Scientist: The target is a bacterial antibiotic biosynthesis monooxygenase: MAIRVGLLVTIEAKPTKGDEVASFLESAQKLVEQEPATVTWYAVRLGPTSFGIFDTFGDDEGRQAHLSGAVAEALGKAAPDLLAAPPEIRPVEVLATTTRR

The starting design is a 63-residue minibinder: MRITIVVPPEEAEEVVKELLEELGIDNPYKPSPDYYSMLYNEKGDYIVVFRAGDKVKIVVRRR

How does it sit?

Colleague: Mostly with its strands against the target's helices and an adjoining loop. Binder M38, L39 and Y40, on strand 2, cover a largely nonpolar patch that includes target L75, G76, P80 and P86. From a loop, binder Y36 reaches target L7 and L67 and pairs its backbone with target I89. Binder R2 and R61 form salt bridges with target E73. Every structure and every effect on binding here is computed, not measured.

Scientist: Give me a call on L39P in the binder: keep, cut, or indifferent?

Colleague: Cut; predicted binding worsens sharply. The leucine rests against target P86, and with proline there the binder can't be placed reliably. Proline lacks a backbone NH and suits strands poorly, so it probably disrupts strand 2.

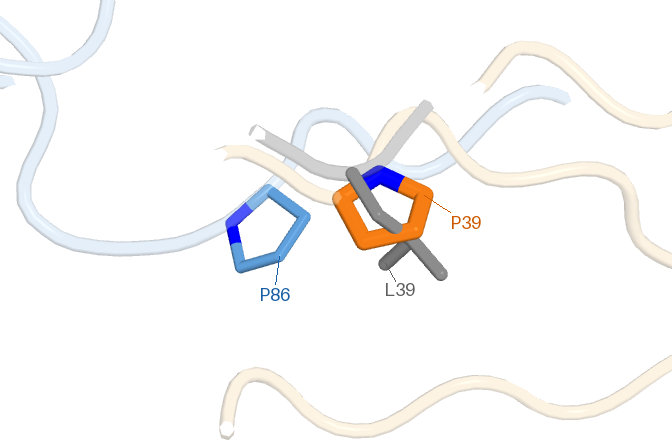
Binder L39P beside target P86, with the old side chain gray, the new one orange and the target blue. In every panel, a dashed line is a polar contact in that particular model; the text follows the consensus of the predictions, so the two can differ.

Scientist: What do D34I and Y36M together do to binding?

Colleague: They're predicted to weaken it greatly. Binder D34, in a loop, only grazes target I89, R90 and P91, whereas Y36 nestles among target L7, L67, I89 and P91. The mutant has no dependable bound arrangement. Losing the ring is a plausible cause, but the substitutions can't be separated.

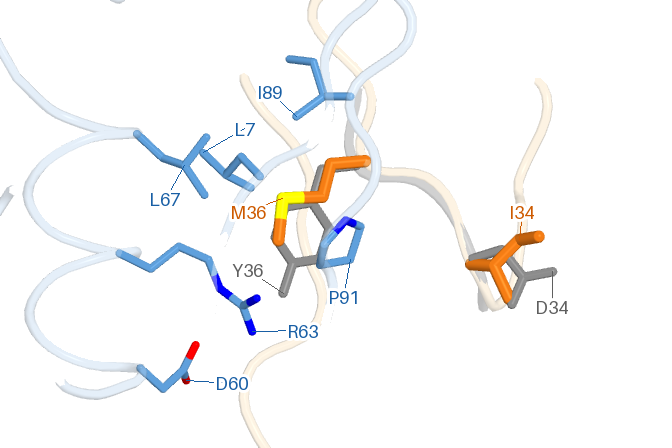
Binder Y36M and D34I, with target L7, L67, I89 and P91.

Scientist: Is complex formation favoured or disfavoured by R61F?

Colleague: Disfavoured, in the prediction. This strand 4 position gives up its salt bridge to target E73, and the ring lies against target K77 instead. Here that packing apparently doesn't repay the lost charge pair.

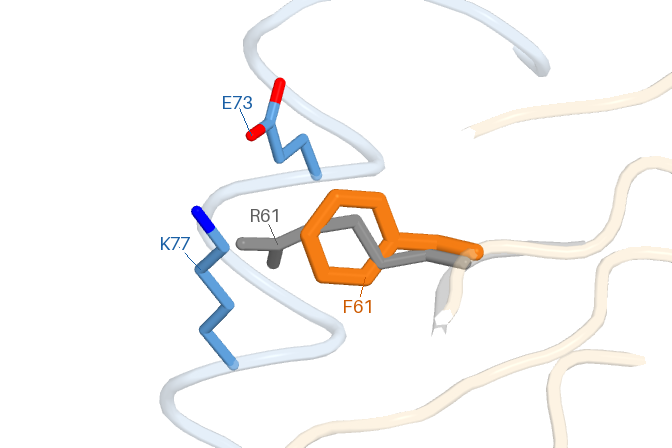
Binder R61F, with target E73 and K77.

Scientist: Is binding lost with Y36F and Y46R?

Colleague: Yes, modelled binding declines steeply. Binder F36 keeps the tyrosine's contacts, and R46, on strand 3, still meets target E73 and G76. Elsewhere, binder R2 loses its salt bridge to target E73. Those modest changes don't explain so large a drop, or show which substitution is responsible.

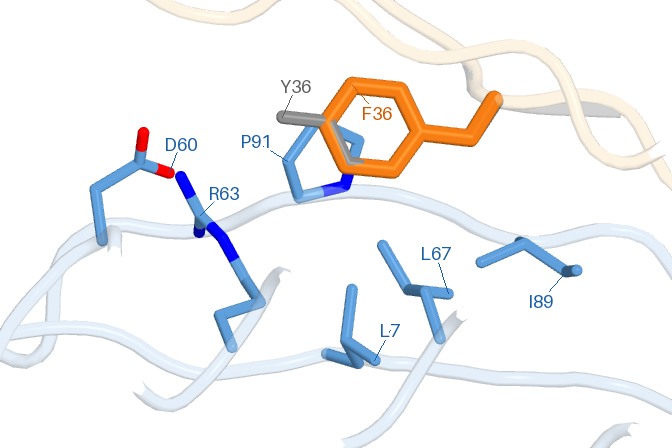
Binder Y36F, with target L7, L67, I89 and P91.

Scientist: Your call on Y40W: keep, cut, or indifferent?

Colleague: Cut; computed binding worsens. Binder Y40 lies against target A79, P80 and P86 and hydrogen-bonds to the backbone of target A85. Tryptophan extends the packing to target L83, A85 and P87 but loses that bond. The bigger ring may fit this loop less comfortably despite touching more of it.

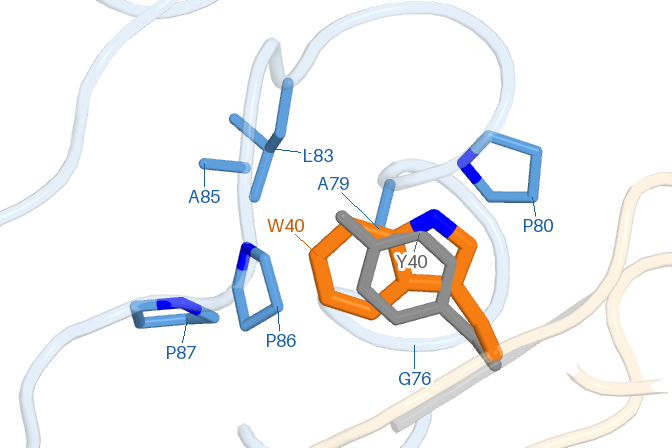
Binder Y40W, with target A79, P80, L83, A85, P86 and P87.

Scientist: What do Y36V and E42Y do to binding?

Colleague: They're expected to weaken it. Binder V36 keeps the backbone bond to target I89 and touches target L67 and P91, but no longer reaches L7. Binder loop position 42 only brushes target P80 with either residue. I suspect the shorter side chain at 36, though this pair doesn't isolate it.

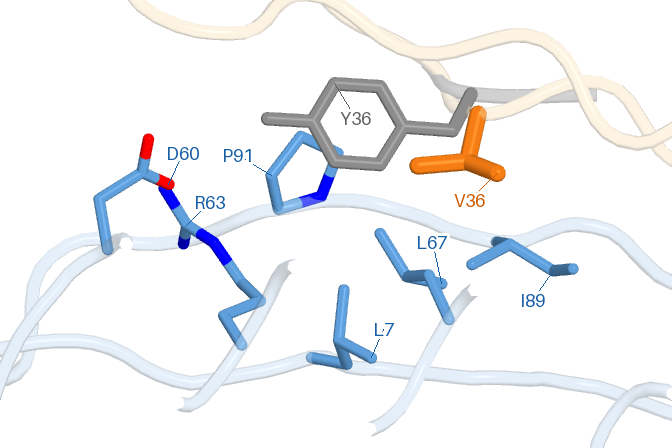
Binder Y36V, with target L7, L67, I89 and P91.

Scientist: Do Y36H and Y46F favour or disfavour the complex?

Colleague: They disfavour it, as modelled. Binder H36 loses touch with target L7 while keeping its other partners. Binder F46 stays on target E73 and G76, but binder R2's salt bridge goes. A smaller, more polar ring may suit the hydrophobic site around position 36 poorly, although Y46F could contribute.

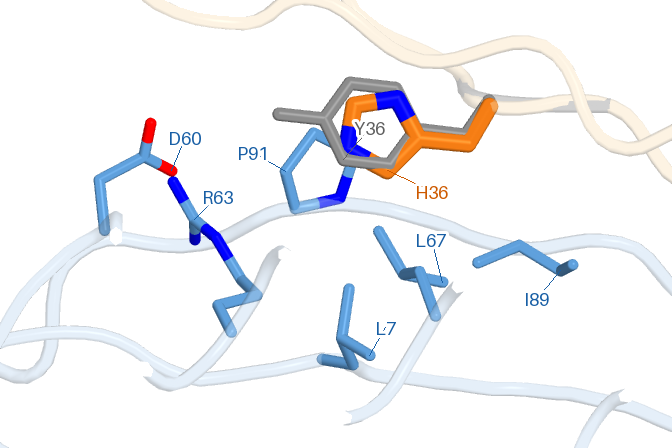
Binder Y36H, with target L7, L67, I89 and P91.

Scientist: Is binding lost with K57S?

Colleague: Yes, predicted binding declines. The lysine, on strand 4, hydrogen-bonds to target Q64, while serine makes no lasting contact, presumably because it's too short. The hydrogen bond from binder Y35 to target R90 also disappears. The starting design remains the incumbent.

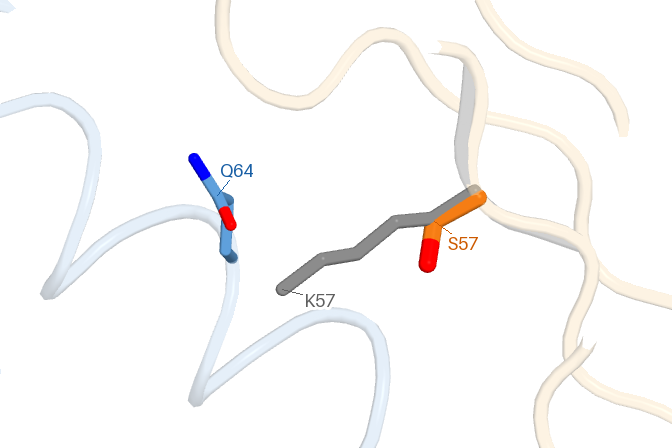
Binder K57S, with target Q64.

Scientist: Give me a call on Y35R with F50M: keep, cut, or indifferent?

Colleague: Keep; predicted binding improves, and both enter the incumbent. Binder loop position 35 still lies along target E88 and R90, trading a hydrogen bond to R90 for a salt bridge to E88, with R90's like charge close by. On strand 3, binder M50 covers target Q64 and L67 as phenylalanine did. Binder R2 loses its salt bridge, and binder A52 leaves target Q64. The new charge pair, methionine's flexibility, or both may outweigh those losses.

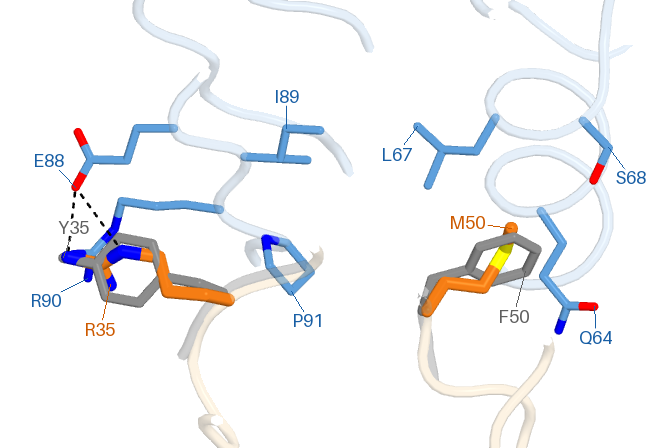
Binder Y35R and F50M, with target Q64, L67, E88 and R90.

Scientist: What does Y36A do to the new incumbent's binding?

Colleague: It weakens the computed binding. Alanine retains the backbone bond and packing with target I89, but gives up target L7, L67 and P91. Since this substitution comes alone, it suggests that the side chain's packing matters beyond the backbone pairing.

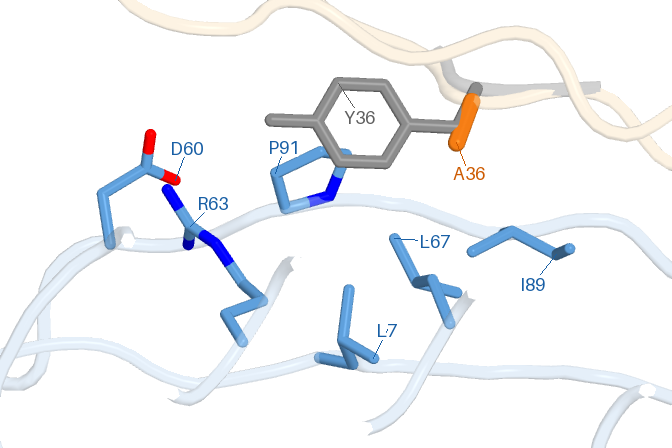
Binder Y36A, with target L7, L67, I89 and P91.

Scientist: In this background, is complex formation favoured or disfavoured by Y40W?

Colleague: Disfavoured again, by prediction. Tryptophan once more spreads over the target loop at the expense of the hydrogen bond to target A85. Binder M38 also comes away from target G76 and P87, so the bulkier ring may be unsettling its neighbour.

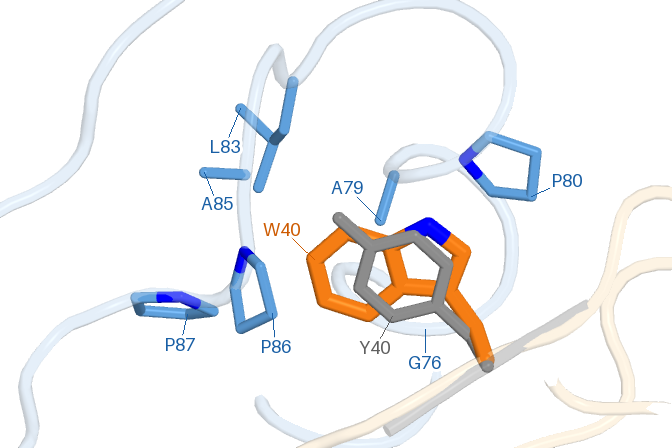
Binder Y40W, with target G76, P80, A85, P86 and P87.

Scientist: Is binding lost with N27R?

Colleague: No, it's predicted to be roughly preserved. Either side chain leans on target P86 from this binder loop, and the added charge finds no salt-bridge partner on the target. The incumbent keeps N27.

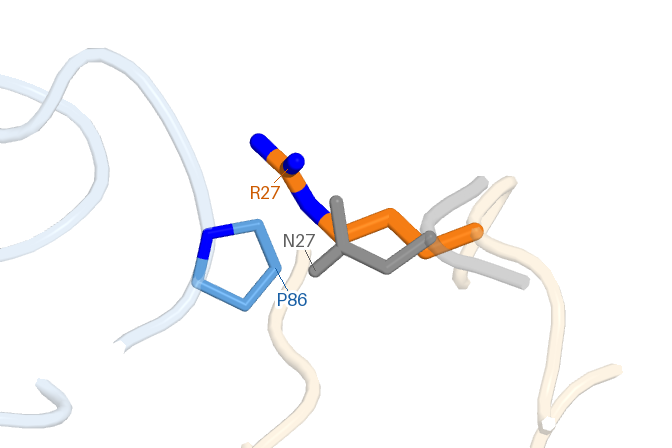
Binder N27R, with target P86.

Scientist: And M38F with R61F: keep, cut, or indifferent?

Colleague: Keep; modelled binding improves, and this mutant becomes the incumbent. Binder F38 occupies methionine's patch of target A72, L75, G76 and P87. Binder F61 rests against target E73, shedding arginine's salt bridge but also a like charge near target K77. Binder R2 regains its bridge to E73, binder Y46 picks up target A72, and binder Y40 loses its bond to target A85.

Since R61F alone was unfavourable, the gain may come from a flat ring fitting over the target's small alanine and glycine. But the background has changed, and M38F isn't isolated.

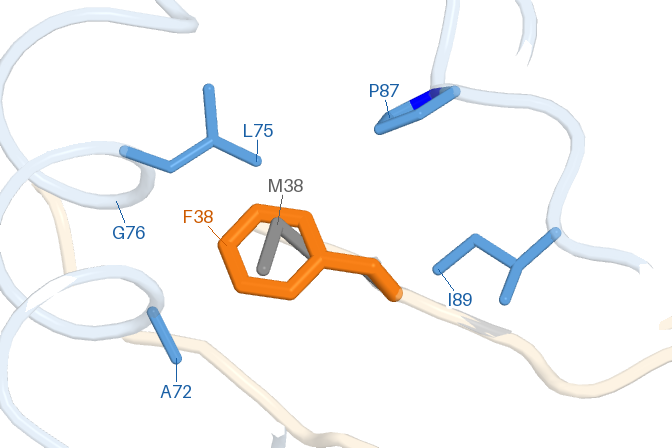
Binder M38F, with target A72, L75, G76 and P87.

Scientist: What does N27F do to binding?

Colleague: It's predicted to strengthen it, so F27 joins the incumbent. The partner is still target P86. Aromatic faces stack well on proline rings, which could explain why phenylalanine helps where arginine only matches asparagine.

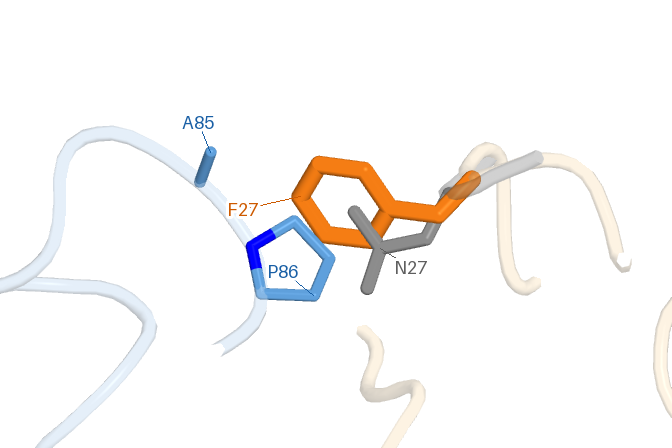
Binder N27F, with target A85 and P86.

Scientist: Is complex formation favoured or disfavoured by F38L?

Colleague: Strongly disfavoured, according to the prediction. Phenylalanine covers target A72, L75, G76 and P87, whereas the leucine mutant has no trustworthy placement to inspect. Methionine and phenylalanine both sit there, so hydrophobicity alone seems insufficient; branched leucine may lack the reach or shape.

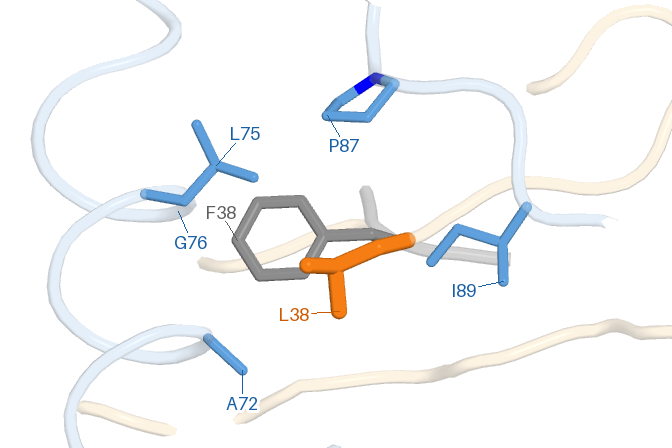
Binder F38L, with target A72, L75, G76 and P87.

Scientist: Is binding lost with E42V and M50L?

Colleague: Yes, expected binding declines. Binder position 42 still only skims target P80, and L50 keeps methionine's partners, target Q64 and L67. Binder V59 gains contact with target S68, while binder R35 stops packing against target E88. The binder may shift a little, but the contacts don't clearly explain the loss or assign it to either substitution.

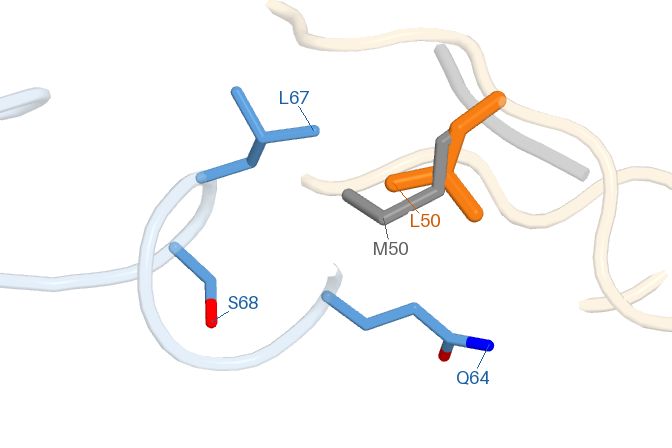
Binder M50L, with target Q64, L67 and S68.

Scientist: Which design comes out best overall?

Colleague: The one carrying N27F, Y35R, M38F, F50M and R61F: MRITIVVPPEEAEEVVKELLEELGIDFPYKPSPDRYSFLYNEKGDYIVVMRAGDKVKIVVFRR

It's predicted to bind far better than the starting design, with a confidently modelled interface.

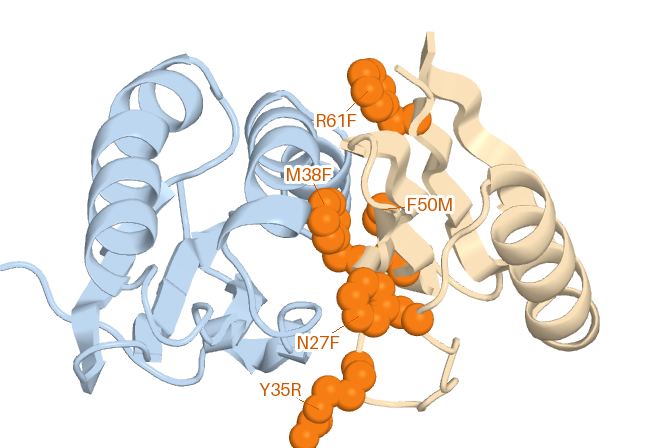
The final complex, with the target pale blue, the binder pale orange and the side chains that differ from the start as orange spheres.

Scientist: So what does this target want from a binder?

Colleague: The predictions favour well-fitted aromatic rings on its nonpolar patches. That means binder Y36 among target L7, L67, I89 and P91, with its backbone paired to I89; binder F38 over target A72, L75, G76 and P87; and binder F27 and Y40 against target P86. They also favour long polar side chains, with binder K57 reaching target Q64 and binder R35 pairing with target E88. Support for R35 comes jointly with M50, which lies on target Q64 and L67, and support for F38 comes jointly with F61, on target E73.

In the binder, they argue against proline at 39, leucine at 38, tryptophan at 40 and short side chains at 36 or 57. Binder Y46 and M50 are safest retained, though their replacements appear only in pairs. Touching more of the target isn't enough in these predictions; the shape and chemistry of each side chain seem to count for more.